Mutating an antibody Fv against receptor-type tyrosine-protein phosphatase delta

The target was a fibronectin type-III domain of mouse receptor-type tyrosine-protein phosphatase delta.

Target sequence: QPLNFKAEPESETSILLSWTPPRSDTIASYELVYRDGDQGEEQRITIEPGTSYRLQGLKPNSLYYFRLSARSPQGLGASTAEISARTMQS

Starting Fv, numbered sequentially along each chain: VH: QVQLVQSGAEVKKPGASVKVSCKASGYTSTNFAMHWVRQAPGQGLEWIGYIAQSSGTAYYNQKFKNRVTMTRDTSTSTAYMELSRLRSEDTAVYYCARELLGTASTSPQFDIWGQGTTLTVSS VL: DIQMTQSPSSLSASVGDRVTITCKASQSLRFFGINYLNWYQQKPGKAPKLLIYAASNLQSGVPSRFSGSGSGTDFTLTISPVQAEDFATYYCQQDYSFPGTFGAGTKLELK

This is the structural model for those sequences.
């Protein structure tokens, strides 16, 4: 699983996600799943290999929850624990 | 309107190589992966691999690992698949299909497909 | 690779019928609340067309007579009522892992 997964508010509509890649050399992509609030519908984003992703288009002053997993040719690996962040107030 | 337009049909002999192109028109971002899927006559769909258009990172079905190369030209929004050491069982229609990357989208893999490129491998 | 088992391989139906097609994955396709399972329709000589994504979400422009259900390893595509234009081959596909494997297909034929 990715390590040190963090979510930091960047603006009223964006949150910067960052992580350390797992030790595997065969990361094909990352799958980010997030939702708006406890009851929000979960959404998925497939992300190219890397160490960060700027999630944009979010609602101001809103709490979001995130989970991340690395995808290898063998499938999605173990996900991170759920983390959260709130976008800035307008 | 976004379209994927593939190169024309190919006839090849065993042992040769083929390079198929797939141009994404009406979409200028490189935030997508181009997947390649083939379908032998009367058969189902078989995933070959993909290439991320921004980074050029490619991943191949292990069945094709030693014979397939995927590349792209970001300036023309075109992806390429080259299959070498062709065999008669490589006769199939080859499709490209788009996967959007890095967007908060509910739209899944393969929302847009190319028209297909027919490859015939025969003596 | 995740194996995708579709059944039946073919079926016959009349216009107006309700049909179901099943797809079973060799491992769970669920990542949190999202099922990584898609359904495609393919007519002869044409590229596949996406019908259902994430197991149950109807793709834009697809008639509401198509619906998807299921979670984890067991998924169902339902067509009700079947229309003349629905006679085609249907594929499920997982996008949980690479390679994104397809089921062998289900041919829906006019009775």
């Amino acid at each position: 699983q990715p390590l040190n997964f963090k979510a930091e508010p960047e603006s009223e509509t964006s949150i910067l996600l960052s992580w350390t890649p797992p030790r595997s050399d065969t990361i094909a992509s990352y799958e980010l799943v997030y939702r708006d609030g406890d009851q929000g519908e979960e959404q998925r984003i497939t992300i190219e290999p890397g160490t960060s992703y700027r999630l944009q288009g979010l609602k101001p002053n809103s709490l979001y929850y995130f989970r991340l997993s690395a995808r290898s040719p063998q499938g999605l690996g173990a996900s991170t624990a759920e983390i959260s962040a709130r976008t800035m107030q307008s | 309107q976004v379209q994927l337009v593939q190169s024309g049909a190919e006839v090849k002999k065993p042992g040769a190589s083929v390079k198929v192109s797939c141009k994404a028109s009406g979409y200028t971002s490189t935030n997508f992966a181009m997947h390649w899927v083939r379908q032998a006559p009367g058969q189902g769909l078989e995933w070959i691999g993909y290439i991320a258009q921004s980074s050029g990172t490619a991943y191949y079905n292990q069945k094709f690992k030693n014979r397939v190369t995927m590349t792209r030209d970001t300036s023309t929004s075109t992806a390429y698949m080259e299959l070498s050491r062709l065999r008669s069982e490589d006769t199939a229609v080859y499709y490209c299909a788009r996967e959007l990357l890095g967007t908060a989208s509910t739209s899944p893999q393969f929302d847009i497909w190319g028209q297909g490129t027919t490859l015939t491998v025969s003596s | 690779d995740i194996q995708m088992t579709q059944s039946p391989s073919s079926l016959s139906a009349s216009v107006g019928d309700r049909v179901t097609i099943t797809c079973k994955a060799s491992q769970s396709l669920r990542f949190f609340g999202i099922n990584y399972l898609n359904w495609y329709q393919q007519k002869p000589g044409k590229a596949p067309k996406l019908l259902i994504y994430a197991a149950s979400n109807l793709q834009s422009g697809v008639p509401s007579r198509f619906s998807g259900s299921g979670s984890g390893t067991d998924f169902t595509l339902t067509i009700s009522p079947v229309q003349a234009e629905d006679f085609a081959t249907y594929y499920c596909q997982q996008d949980y892992s690479f390679p994104g494997t397809f089921g062998a297909g289900t041919k829906l034929e006019l009775k």

All structures and binding effects described here were predicted, and none were measured.

The first candidate carried VH A104G, which, from what the model said, likely enhanced binding. In CDR-H3, the alanine had only grazed target Y34, Q43 and I45. Glycine made a backbone hydrogen bond to target Y34, while VH T106 gained hydrogen bonds to target Q43 and R44. Removing the methyl group probably let the loop settle against these strands. This candidate became the current lead.

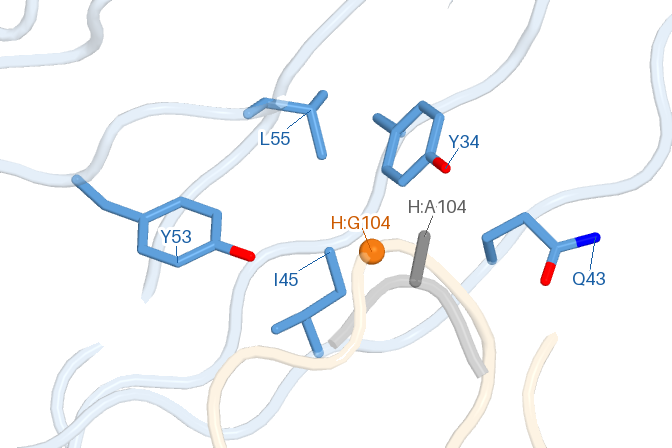
VH A104G near target Y34, Q43 and I45, with the old side chain gray, the new one orange and target residues blue. Here and below, any dashes link polar atoms that lie close in one sampled model; the text counts only contacts that most of the models share.

The predicted affinity conferred by VL F98V exceeded that of the current lead. This CDR-L3 valine kept the phenylalanine's packing against target A28 and R71 and added a backbone hydrogen bond with target S72. VH E99 also gained a salt bridge to target R71. The smaller hydrophobic side chain may have allowed a closer approach, and it was carried forward.

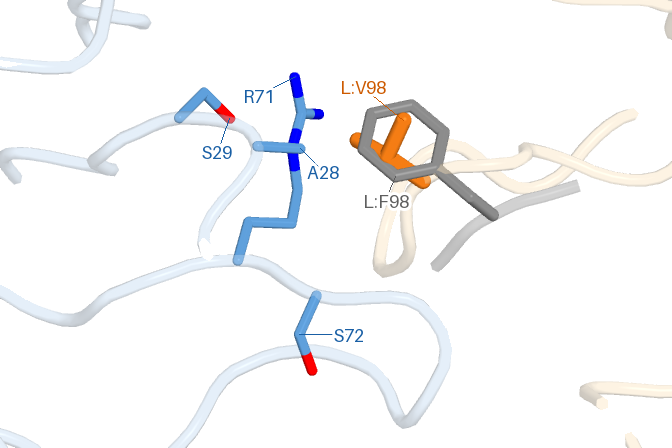
VL F98V beside target A28, R71 and S72.

The binder was next altered by VH E99Y. Its predicted grip on the target was thereby greatly loosened. The CDR-H3 tyrosine packed against and hydrogen-bonded to target T46, but the salt bridge to target R71 disappeared, as did bonds from VH T106 to target Q43 and R44. A bulky neutral ring seemed a poor substitute for the acid, and it was discarded.

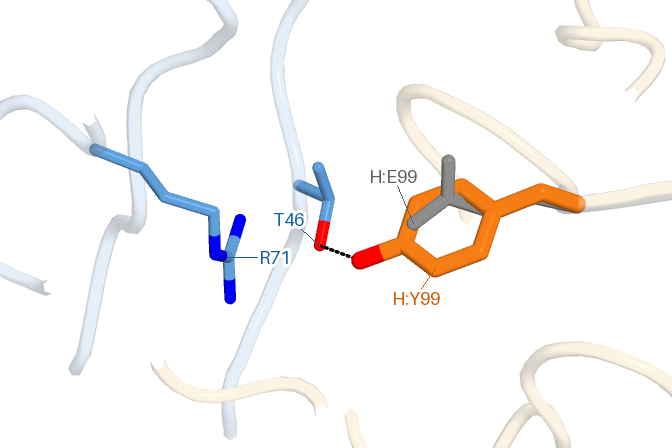
VH E99Y with target T46 and R71.

According to the model, VH Q53A likely diminished binding sharply. Neither residue at this CDR-H2 position held a stable contact with the target, so direct contacts did not explain the result. Losses elsewhere, including the salt bridge from VH E99 to target R71, suggested an indirect effect. Glutamine stayed.

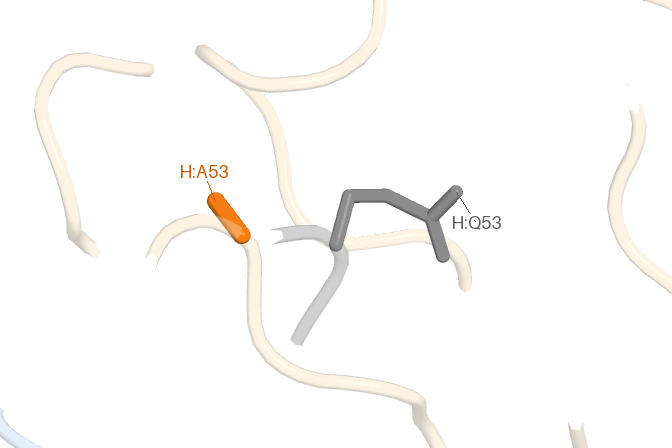
VH Q53A, with the old binder laid onto the new pose.

The computed affinity with VL I34V trailed that of the current lead. Isoleucine in CDR-L1 had rested against target V33, E42 and R44, whereas the shorter valine reached only R44. The extra carbon apparently helped fill this space, and isoleucine was retained.

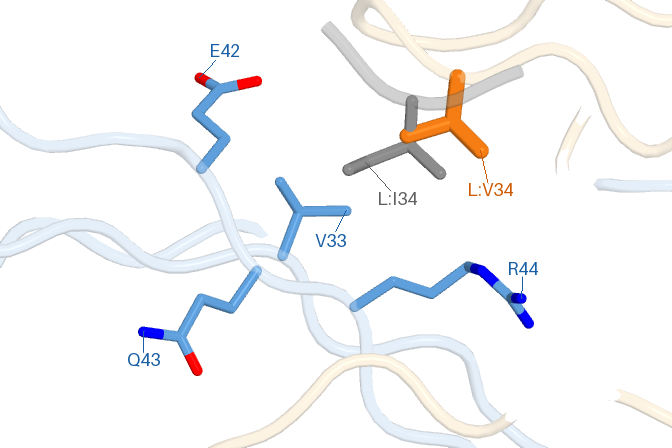
VL I34V near target V33, E42 and R44.

The next candidate combined VH Y50N and S55D with VL I34L and Y96R. Its modelled grip was much looser, and it was dropped. It could not be placed reliably on the target, leaving its contacts unknown. Previously, VH Y50 had engaged target A28, VH S55 had hydrogen-bonded to target E48, and VL Y96 had lain against target G75 and L76. Lost aromatic packing or repulsion between acids could have contributed, but no mutation could be singled out.

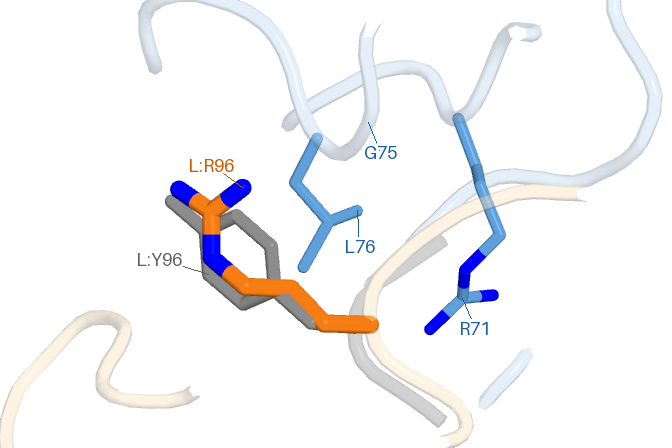
VL Y96R with target R71, G75 and L76.

The model indicated that VL D95S likely diminished binding. Serine preserved the CDR-L3 backbone hydrogen bond to target R71 but gave up the salt bridge to target R44. The negative charge appeared to matter, so aspartate remained.

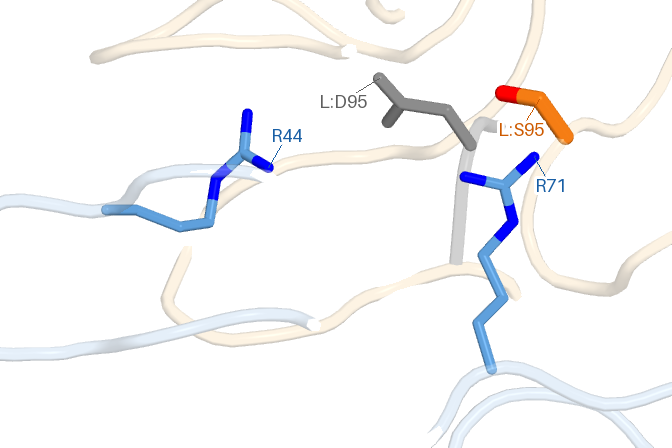
VL D95S beside target R44 and R71.

The expected affinity conferred by VH L100A, L101P, T103V and S105K fell far below that of the current lead. Within CDR-H3, the valine made a backbone hydrogen bond with target R44 and the lysine paired with target E41, while the alanine, like its predecessor, made no lasting contact. However, proline lost the leucine's packing on target T46, and VH E99 lost its salt bridge. The set may have reshaped the loop unfavorably and was not kept.

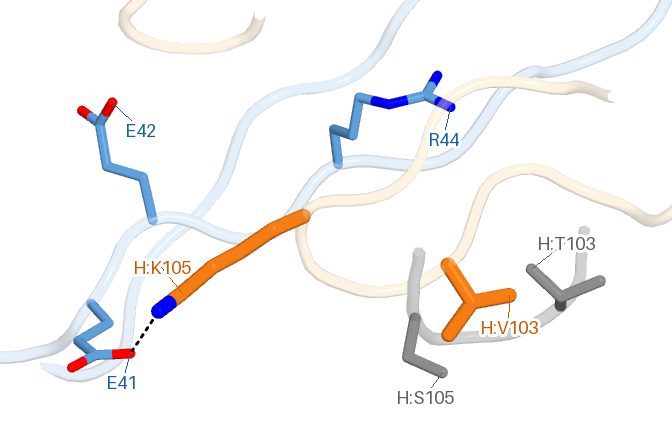
VH S105K and T103V near target E41, E42 and R44, with the old binder laid onto the new pose.

The binder was then altered by VH A33G, S105K and Q109Y together with VL G33S. Its predicted grip was thereby tightened. VL S33 kept the backbone hydrogen bond to target E42 and added one through its hydroxyl. VH G33 in CDR-H1 had no stable contact, VH K105 only brushed the target, and VH Y109 lost the glutamine's packing on target R44. The serine's bond was a plausible contributor, though it was never tested alone. All four mutations entered the current lead.

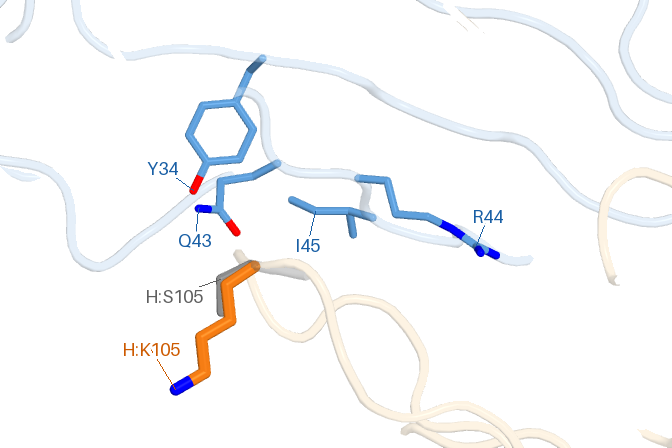
VH S105K near target Y34, Q43, R44 and I45.

VL D95S was tried again on this background and, by the model's account, likely diminished binding greatly. The salt bridge to target R44 vanished again, this time along with the contacts of VH Y50 with target A28 and VH S55 with target E48. That wider disturbance might explain the larger penalty. The current lead stood.

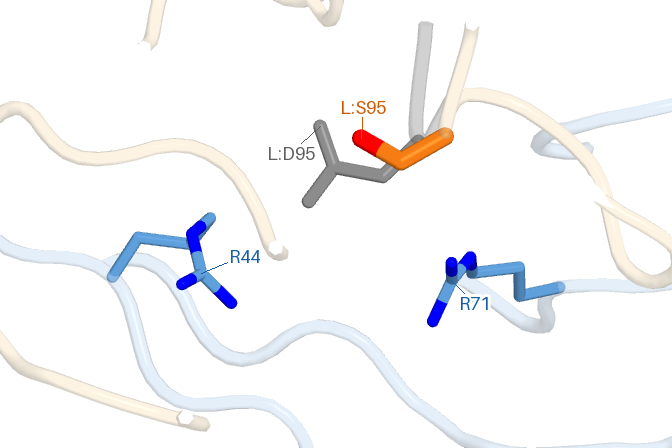
VL D95S with target R44 and R71.

The predicted affinity with VL V98D lagged far behind that of the current lead. Aspartate merely skimmed target A28 and P73, losing the valine's packing and its backbone bond with target S72. Although target R71 lay nearby, this spot seemed to prefer a nonpolar group, perhaps because a charge is costly to remove from water. Valine was kept.

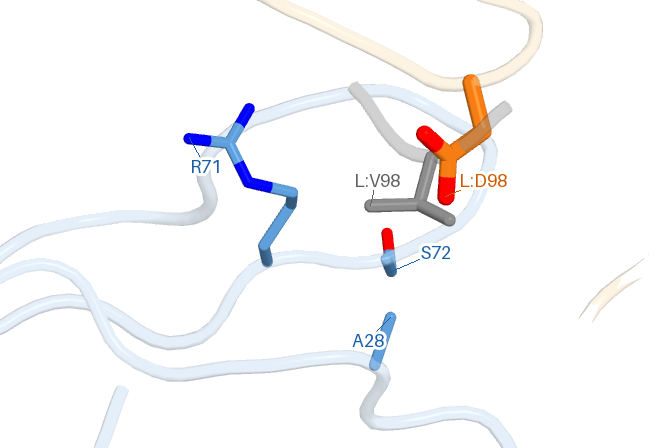
VL V98D beside target A28, R71 and S72.

Another candidate introduced VL F31T, and its computed grip loosened. The CDR-L1 phenylalanine had spanned target V33, S69, L76 and S79, of which threonine touched only L76. A small polar side chain presumably could not cover so broad a patch, and the ring stayed.

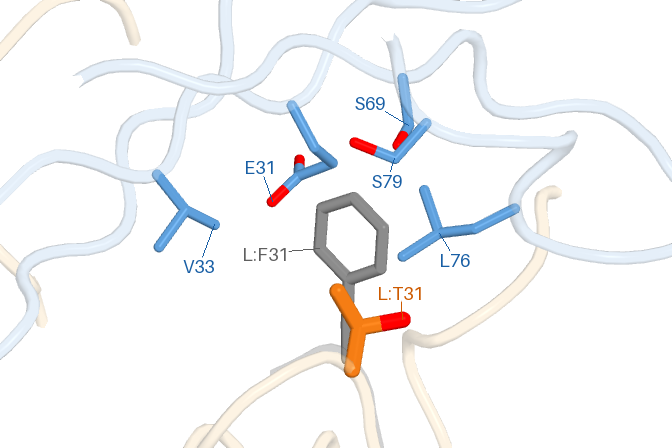
VL F31T with target V33, S69, L76 and S79.

From what the model said, repeating VH Q53A likely had little or no effect on binding. The position again lacked stable contacts, and VH Y50 again lost its packing on target A28, but the VH E99 salt bridge survived. The earlier penalty therefore seemed to depend on the surrounding sequence. The mutation was not adopted.

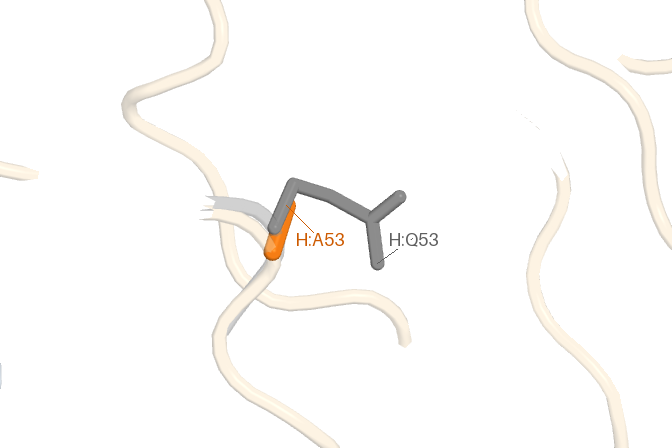
VH Q53A, with no target residue close enough to be drawn.

The modelled affinity conferred by VH Y59W, E99R and G102E with VL Y96A trailed that of the current lead. The binder shifted on the target. Tryptophan in CDR-H2 lost the hydrogen bond to target T26, arginine put a like charge beside target R71, and glutamate lost the glycine's backbone bonds to target T46 and Y53. Alanine gave up packing on target G75 and L76. Any of these could have hurt, and the candidate was set aside.

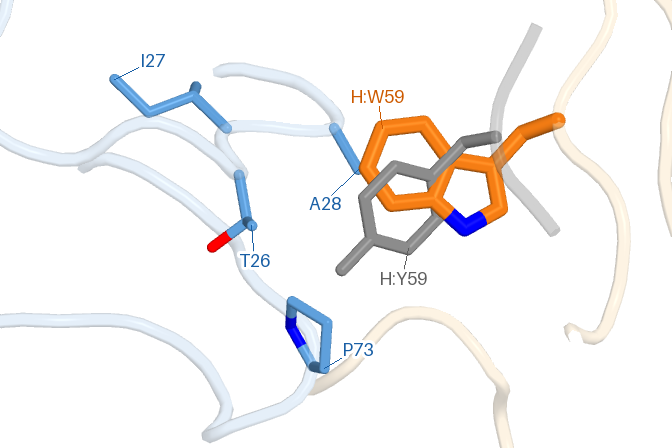
VH Y59W near target T26, I27, A28 and P73.

The binder was altered by VH K105S with VL S33G, N57T and V98F. Its expected grip was thereby much weakened, and the current lead was retained. No dependable bound structure emerged to explain why. The set undid the favorable valine and removed the hydroxyl that had bonded to target E42, while VL N57 in CDR-L2 had held no stable contact. Individual effects could not be separated.

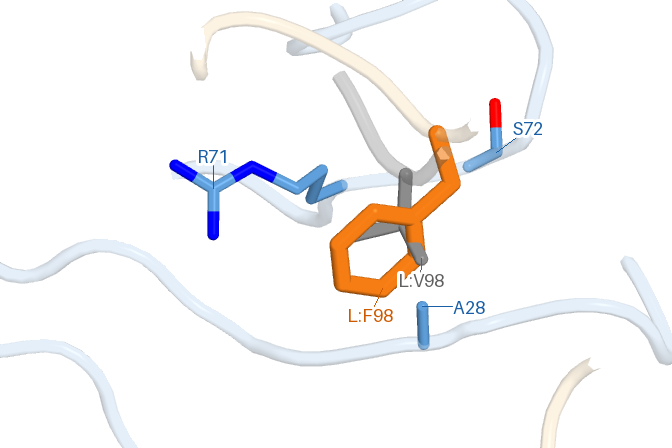
VL V98F with target A28, R71 and S72.

The best design was the ninth candidate, carrying VH A33G, A104G, S105K and Q109Y with VL G33S and F98V. It was predicted to bind far better than the starting Fv, with a confidently modelled interface.

Final sequence: VH: QVQLVQSGAEVKKPGASVKVSCKASGYTSTNFGMHWVRQAPGQGLEWIGYIAQSSGTAYYNQKFKNRVTMTRDTSTSTAYMELSRLRSEDTAVYYCARELLGTGKTSPYFDIWGQGTTLTVSS VL: DIQMTQSPSSLSASVGDRVTITCKASQSLRFFSINYLNWYQQKPGKAPKLLIYAASNLQSGVPSRFSGSGSGTDFTLTISPVQAEDFATYYCQQDYSVPGTFGAGTKLELK

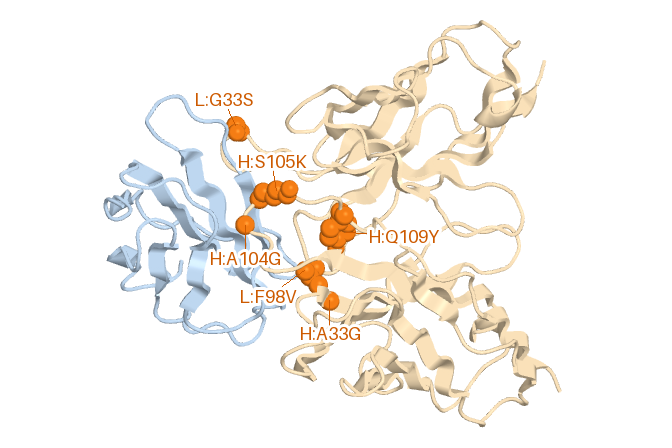
The final complex, with the target pale blue, the binder pale orange and side chains that differ from the start as orange spheres.

Overall, the predictions favored acids facing the target's arginines, with VL D95 at target R44 and VH E99 at target R71. They favored hydrophobic side chains sized to their sites: a broad ring at VL F31, isoleucine over valine at VL I34, and compact VL V98. In CDR-H3, they preferred VH G104, whose backbone bonded to the target's strands alongside VH G102 and T106. Support for VH Y50 and Y59 and VL S33 and Y96 was less direct, resting on contacts and combined mutations. The changes to avoid, by these predictions, were removing either acid, shrinking VL F31 or I34, and replacing VL V98 with an acid or a bulky ring.